User: Which surface of ExsA, the exoenzyme S synthesis regulatory protein, does this nanobody cover?

Target: MIYALIDLRIKELLLLLAHGQQGASLLSVFRQLSNRQAERLQSFMENNYLKEWKLNEFAKEFGMGLTTFKELFSTIYNTSPRAWISERRIMYAHQLLINTDLSIVDISMEAGFSSQSYFTQSYRKRFGFTPSRARGDHDE

Starting nanobody: QLQLVESGGGLVQAGGSMRLSCAASGTVFHLVMGWHRQAPGKQRELVAKIIGRGTRYDDSVKGRFTISRDNTKNTVYLQMNSLKVEDTAVYYCAAQPGTSDFIQYWGQGTQVTVSS

Backbone model:
Amino acid sequence: MIYALIDLRIKELLLLLAHGQQGASLLSVFRQLSNRQAERLQSFMENNYLKEWKLNEFAKEFGMGLTTFKELFSTIYNTSPRAWISERRIMYAHQLLINTDLSIVDISMEAGFSSQSYFTQSYRKRFGFTPSRARGDHDE
Amino acid sequence: QLQLVESGGGLVQAGGSMRLSCAASGTVFHLVMGWHRQAPGKQRELVAKIIGRGTRYDDSVKGRFTISRDNTKNTVYLQMNSLKVEDTAVYYCAAQPGTSDFIQYWGQGTQVTVSS
């Protein structure tokens, strides 16, 4: 008797989801919840991409496990968290370079690069020339 | 949408000092923030920029003006020392997102008048 009532409730829920009118309403609510979560992740990443965190720390601070975080991130951004963070850090470094007089060493540190050498390599890969050349410094 | 409100302008004698403030309605931590000025009949020109710990100054104000920020108050400052009559202008706060090459937000401006 109990199993039949539970089974009927599950079938009712599936029928409501499958029907166009009720299914369209539920899909609309689901889309709004998904959009709100995407906006929350985007805001979180914009405010935190310079943090010296490992990926599991990003996931923890956002409030999920690493695997779930990576899946959500890929769904929203169509790239890995590591690739996205690297792109945003290199763009931040580029803004420091073109808008300020900070030294290239200080720019690499401010943008969270582990070394000036890695920064220079990453910058050249992204822009096709070194930070020194972009600023008009003398290259030796 | 980010709102920028300037304050601190007014009348000051040449050789004097003045501090401008720009209060932002949201987080400005990673934005290129700046001050521009427009004297009567002239084009708006850059005065100073700040992003993170980095700054740049127009040559006409270098050594006299200092841009700074307080991230806990979402506020950017312009300390103006050794003011000259030619510093008379409307001063505007500006913000450029880190992913854009263009200024996207402007304040309403504050008048600075330097009398001889």
């Amino acid at each position: 008797m109990i199993y039949a009532l539970i089974d009927l409730r599950i079938k009712e829920l599936l029928l409501l989801l499958a029907h166009g009118q009720q299914g369209a309403s539920l899909l609309s609510v689901f889309r709004q919840l998904s959009n709100r979560q995407a906006e929350r992740l985007q805001s979180f990443m914009e405010n935190n991409y310079l943090k010296e965190w490992k990926l599991n720390e990003f996931a923890k601070e956002f409030g999920m496990g690493l695997t779930t975080f990576k899946e959500l991130f890929s769904t929203i951004y169509n790239t890995s968290p590591r690739a996205w963070i690297s792109e945003r850090r290199i763009m931040y470094a580029h803004q420091l370079l073109i808008n300020t007089d900070l030294s290239i060493v200080d720019i690499s540190m401010e943008a969270g690069f582990s070394s000036q050498s890695y920064f220079t390599q990453s910058y050249r890969k992204r822009f096709g020339f070194t930070p020194s050349r972009a600023r008009g410094d003398h290259d030796e | 949408q980010l709102q920028l409100v300037e304050s601190g302008g007014g009348l000051v004698q040449a050789g004097g000092s003045m501090r401008l403030s720009c209060a932002a309605s949201g987080t400005v931590f990673h934005l290129v923030m700046g001050w521009h000025r427009q004297a009567p009949g002239k084009q708006r020109e850059l005065v100073a920029k700040i992003i993170g710990r980095g700054t740049r100054y127009d040559d006409s104000v270098k050594g006299r003006f200092t841009i700074s920020r307080d991230n806990t108050k979402n506020t950017v400052y312009l300390q103006m020392n050794s003011l000259k009559v030619e510093d008379t202008a409307v001063y505007y706060c500006a913000a450029q997102p880190g992913t854009s090459d263009f200024i996207q937000y402007w304040g309403q401006g504050t008048q600075v008048t330097v009398s001889s």

Model: It covers the target helix bearing Y92, Q95 and N99, the following loop around D101, and nearby E110. Numbering is sequential along each chain, not an antibody scheme. All structures and outcomes here are computed rather than measured. Each round mutates the template, meaning the best design so far.

User: What does R56->F + S100->N do?

Model: It ranks lower. In CDR2, binder R56 hydrogen-bonds to the backbone of target I98 and T100 and forms a salt bridge with target D101. Phenylalanine can do neither. In CDR3, N100 makes no stable contact, and Q96 loses its hydrogen bond to target Q95.

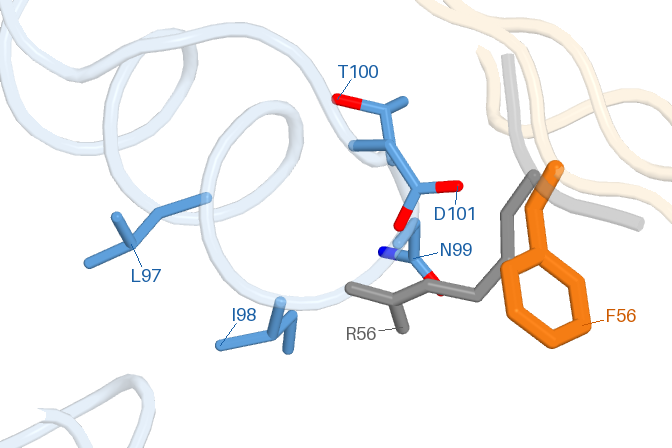
R56->F near target N99, T100 and D101, with the old side chain gray, the new one orange and target residues blue. Only one of the repeated predictions is pictured each time, with dashes for its possible hydrogen bonds; the text goes by what most predictions agree on, which may be fewer bonds.

User: And V32->Q + R53->L?

Model: Predicted binding is much weaker. In the template, V32 of CDR1 rests against target Q95 and N99, and R53 of CDR2 against target E110. Leucine may suit that acidic neighbor poorly, but the variant has no reliable placement to inspect.

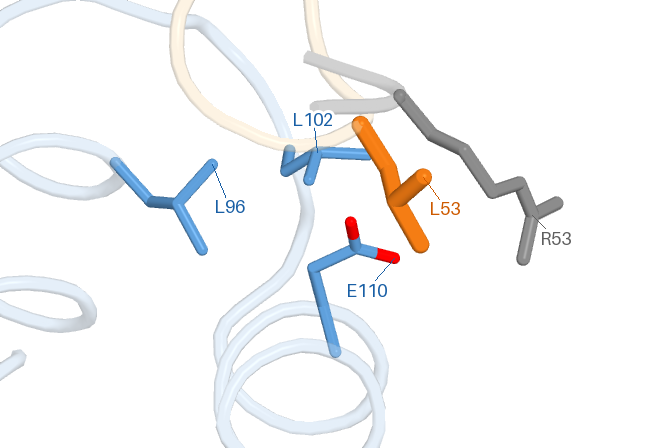
R53->L, overlaid on the template's pose, near target L96, L102 and E110.

User: What about H30->F + Q96->L?

Model: It ranks far lower. Binder H30 only grazes the target, while Q96 hydrogen-bonds to target Q95, which a leucine side chain cannot do. That loss may matter, though the variant's position is uncertain.

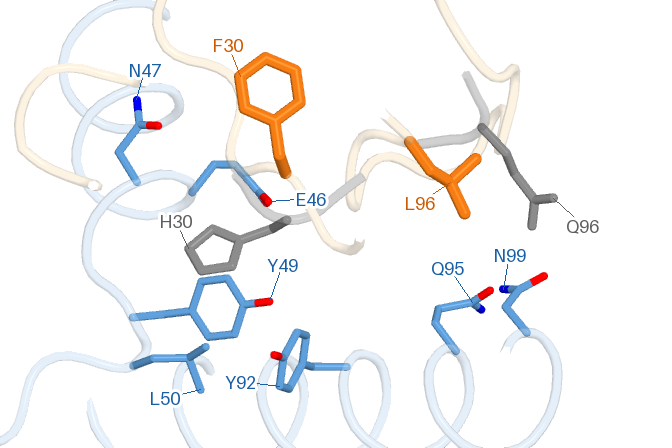
H30->F + Q96->L near target Y49, Y92 and Q95.

User: How does K49->N + I51->V fare?

Model: It is predicted to bind more tightly and becomes the template. In CDR2, N49 keeps lysine's hydrogen bond to target N99 with a shorter, neutral side chain. Binder V51 still meets target Y92 and L96, trading Q95 for T100. Neither mutation can be credited alone.

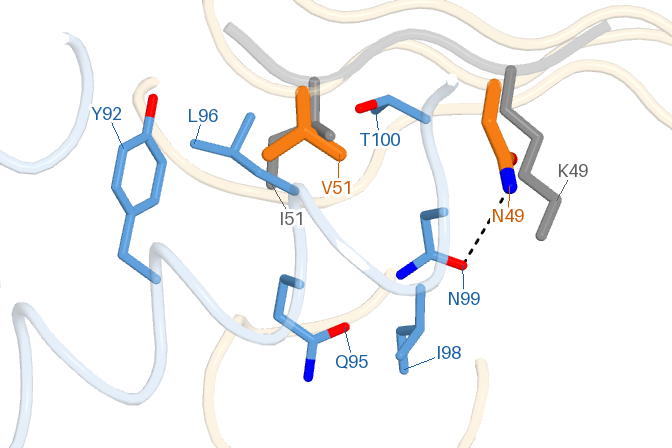
K49->N + I51->V near target Y92, L96 and N99.

User: What happens with G52->Q + T99->I?

Model: The pair is predicted to be very damaging. Binder Q52 gains packing against target Y92, but I99 only brushes target R88, where threonine packs. The added contact evidently does not ensure a benefit, and the size of the drop is unexplained.

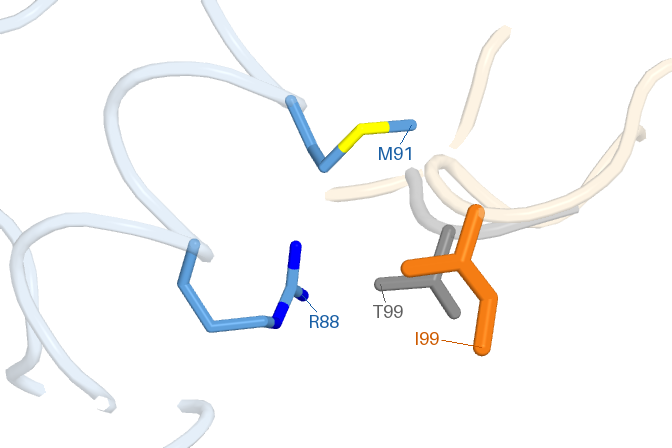
T99->I beside target R88 and M91.

User: And G54->L + T99->I?

Model: This ranks far lower, with no dependable pose. Binder G54 lies close to target L96, T100 and L102, so there may be little room for a side chain, although T99->I could also be responsible.

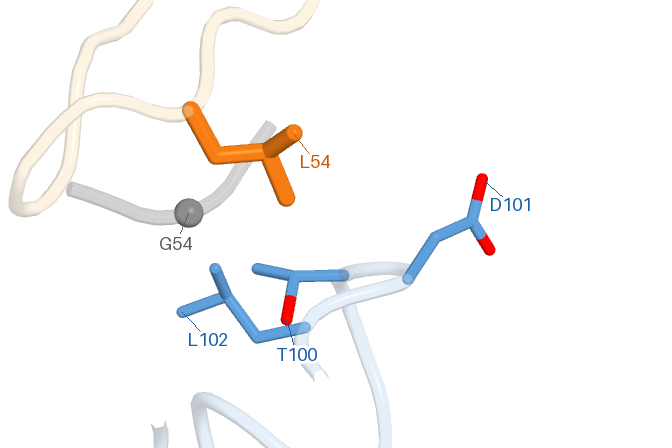
G54->L beside target T100, D101 and L102.

User: What about N49->G + T99->I?

Model: It is predicted to bind much more weakly. Binder I99 now packs against target R88 and M91, and its backbone bonds to Q95. However, glycine loses the hydrogen bond to target N99, binder G98 loses its bond to target Q95, and binder H30 stops packing against target Y49. Those losses may outweigh the gains.

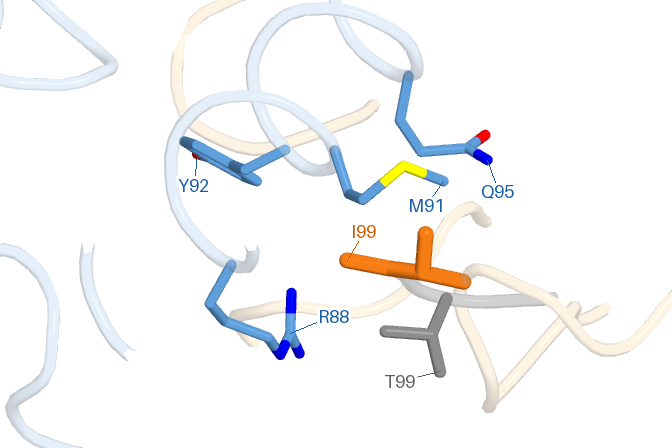
T99->I among target R88, M91, Y92 and Q95.

User: How does F29->T + L31->Y + V51->I compare?

Model: It ranks higher, and all three mutations carry forward. The restored I51 again meets target Y92, Q95 and L96. In CDR1, position 29 still only skims target N47 and position 31 still has no stable contact, but H30 gains a hydrogen bond to the backbone of target E46. Its neighbors may be helping to position it.

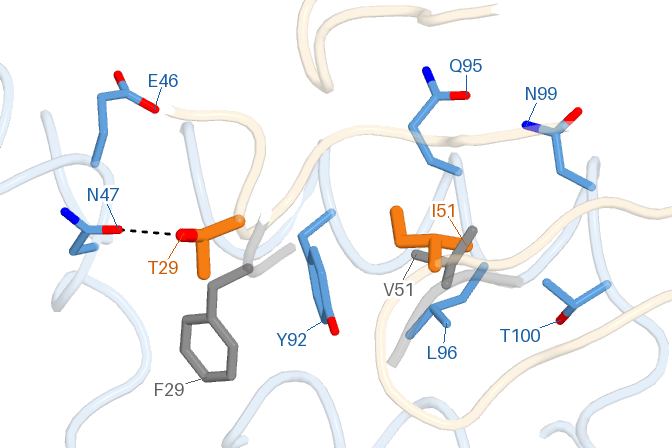
V51->I + F29->T near target N47, Y92, Q95 and L96.

User: What does N49->S + R56->D + D101->N do?

Model: Predicted binding is far weaker. Binder S49 and N101 gain hydrogen bonds to the target's N99 backbone and Q95, respectively, but D56 retains only packing against target T100. Replacing the salt bridge with a negative charge near target D101 is a plausible cause.

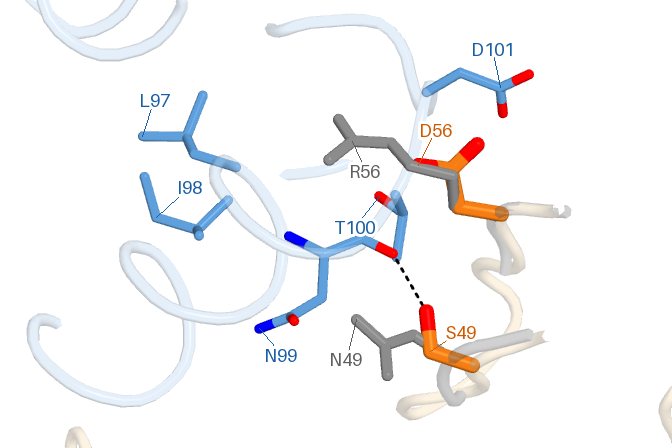
R56->D + N49->S near target N99, T100 and D101.

User: And H30->F + G98->Y?

Model: It ranks lower. Binder Y98 keeps the backbone bond to target Q95 and adds packing against Y92. Binder F30, though, loses histidine's bond to target E46 and its contacts with Y49, L50 and Y92, suggesting that this ring benefits from a polar group.

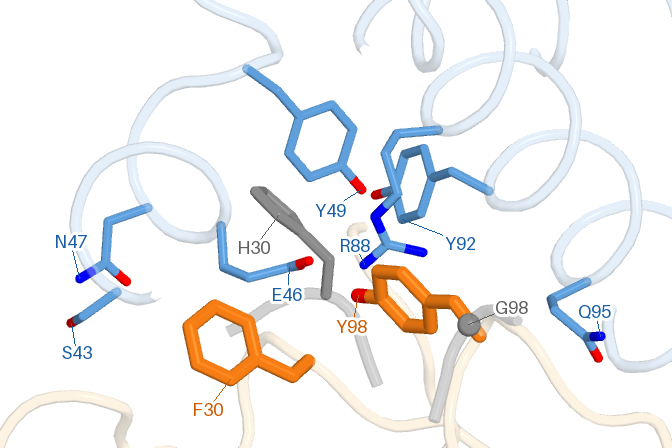
H30->F + G98->Y near target E46, N47, Y92 and Q95.

User: What about R56->Q + D101->N?

Model: The pair is predicted to be tolerated, ranking about the same, so the template stays. Binder Q56 loses arginine's hydrogen bonds and salt bridge yet still lies against target N99, T100 and D101. Binder N101 makes only a glancing contact, and N49 gains packing against target N99. The salt bridge thus seems dispensable here, perhaps because the packing survives.

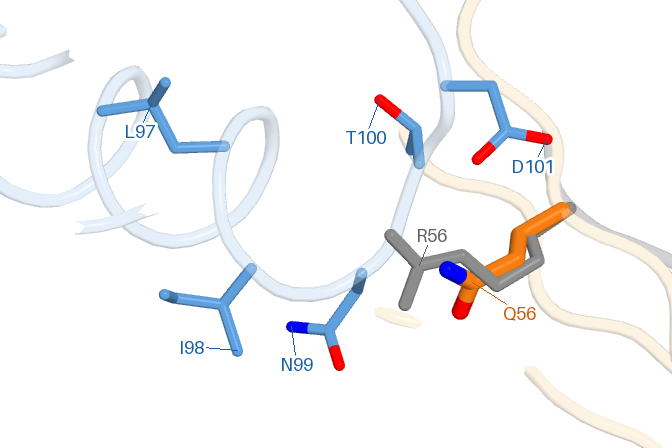
R56->Q beside target N99, T100 and D101.

User: How does G54->T + R56->H + Q96->S fare?

Model: It ranks far lower and cannot be placed reliably. The mutations add bulk near target L102, replace the arginine along the target loop and shorten a partner of target Q95. Any of these could contribute.

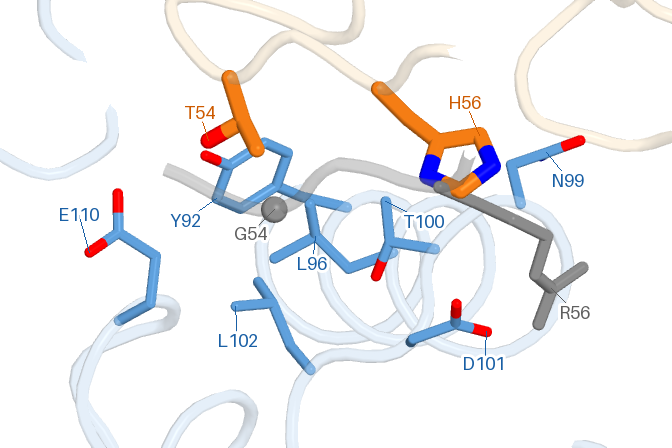
R56->H + G54->T near target L96, T100, D101 and L102.

User: What happens with H30->Y + G98->A?

Model: It is predicted to be advantageous and becomes the template. Binder Y30 packs along target E46 through L50 and against Y92, hydrogen-bonding to the backbone of L50 instead of E46. Binder A98 keeps the backbone bond to target Q95 and adds contact with Y92, while binder T27 now meets target E46. Broader packing probably helps, though the two mutations are not separated.

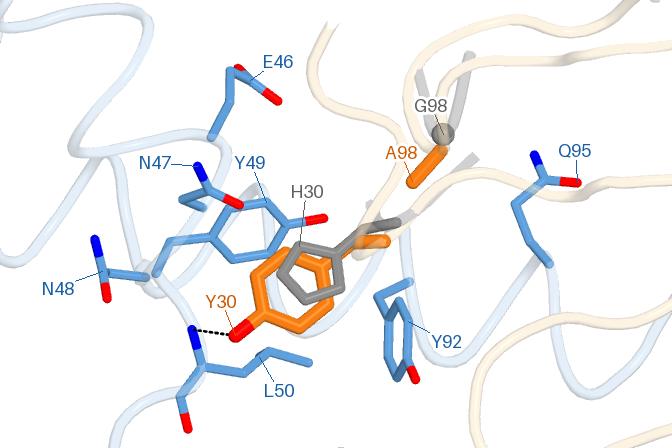
H30->Y + G98->A near target E46, L50, Y92 and Q95.

User: And G54->T + A98->K?

Model: It is predicted to bind much more weakly, with no trustworthy pose. Threonine may crowd the target loop, or the long, charged lysine may fit poorly where alanine meets target Y92.

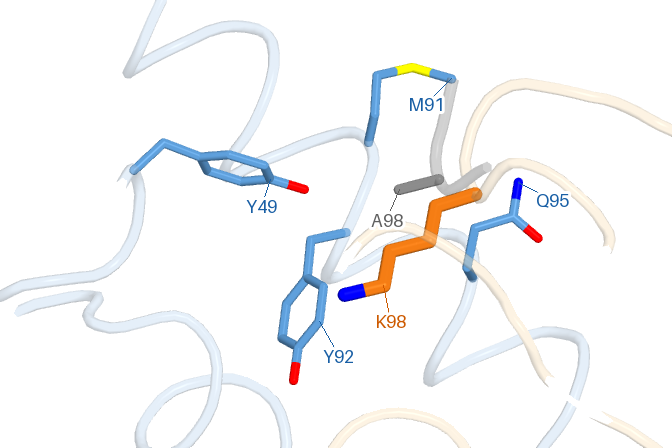
A98->K, overlaid on the template's pose, near target M91, Y92 and Q95.

User: What does Y30->F + R53->G do?

Model: Predicted binding is weaker. Without the hydroxyl, binder F30 loses the bond to target L50, along with packing against E46 and N48. Binder G53 keeps a backbone bond to target E110 but gives up arginine's packing and salt bridge there. Either loss could explain this round.

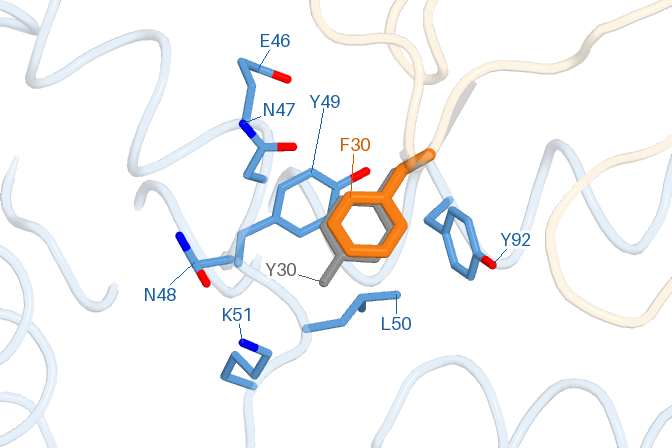
Y30->F near target E46, N48, L50 and Y92.

User: How about G52->A + R56->V?

Model: It ranks far lower. The short, branched V56 retains only target T100. Binder A52 now touches target E110, while binder R53 loses its packing and backbone bond there and gains a salt bridge to target D106. Binder Y30 also loses its bond to target L50, suggesting a disturbance across the interface.

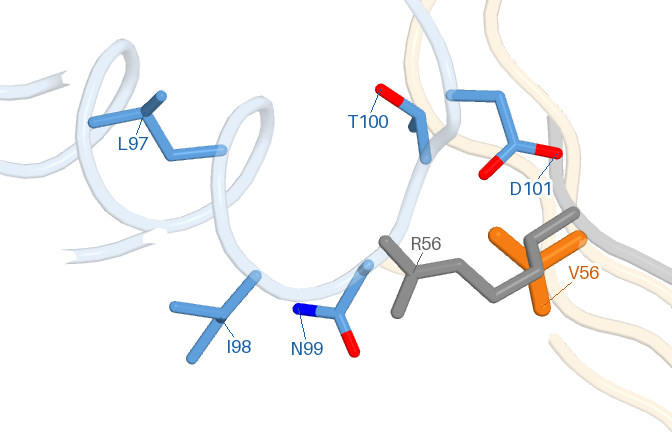
R56->V beside target N99, T100 and D101.

User: Which design is best overall?

Model: The template carrying F29->T + H30->Y + L31->Y + K49->N + G98->A, which ranks far higher than the start and has a confidently predicted interface.

Its sequence: QLQLVESGGGLVQAGGSMRLSCAASGTVTYYVMGWHRQAPGKQRELVANIIGRGTRYDDSVKGRFTISRDNTKNTVYLQMNSLKVEDTAVYYCAAQPATSDFIQYWGQGTQVTVSS

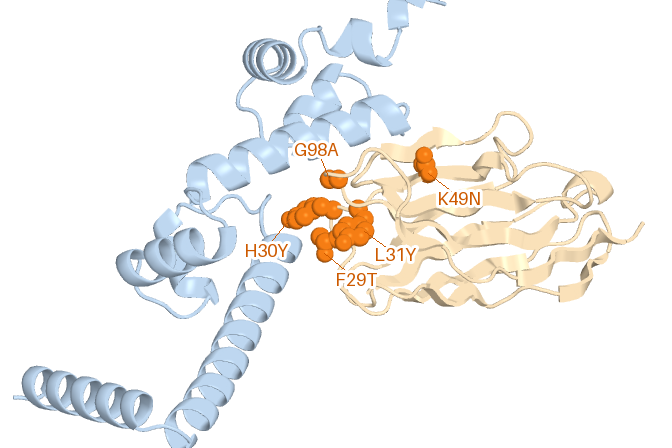
The whole complex, with the target pale blue, the binder pale orange and side chains that differ from the start as orange spheres.

User: What does this target want from a binder?

Model: The predictions favor a ring that can hydrogen-bond at binder position 30, with tyrosine reaching the backbone of target L50. They also favor modest hydrophobic side chains at binder 51 and 98 against target Y92. Polar partners surround that patch: binder N49 bonds to target N99, while binder Q96 and the CDR3 backbone bond to target Q95.

In CDR2, R53 pairs with target E110, and the T55 backbone with that of target D101. Binder position 56 appears to prefer a long, flexible, polar side chain, arginine or glutamine, lying along the target loop.

The predictions disfavor designs with phenylalanine at binder 30, anything tried in place of glycine at 52 or 54, isoleucine at 99, or a short or aromatic residue at 56. Each appears only alongside other mutations, so these preferences remain inferences.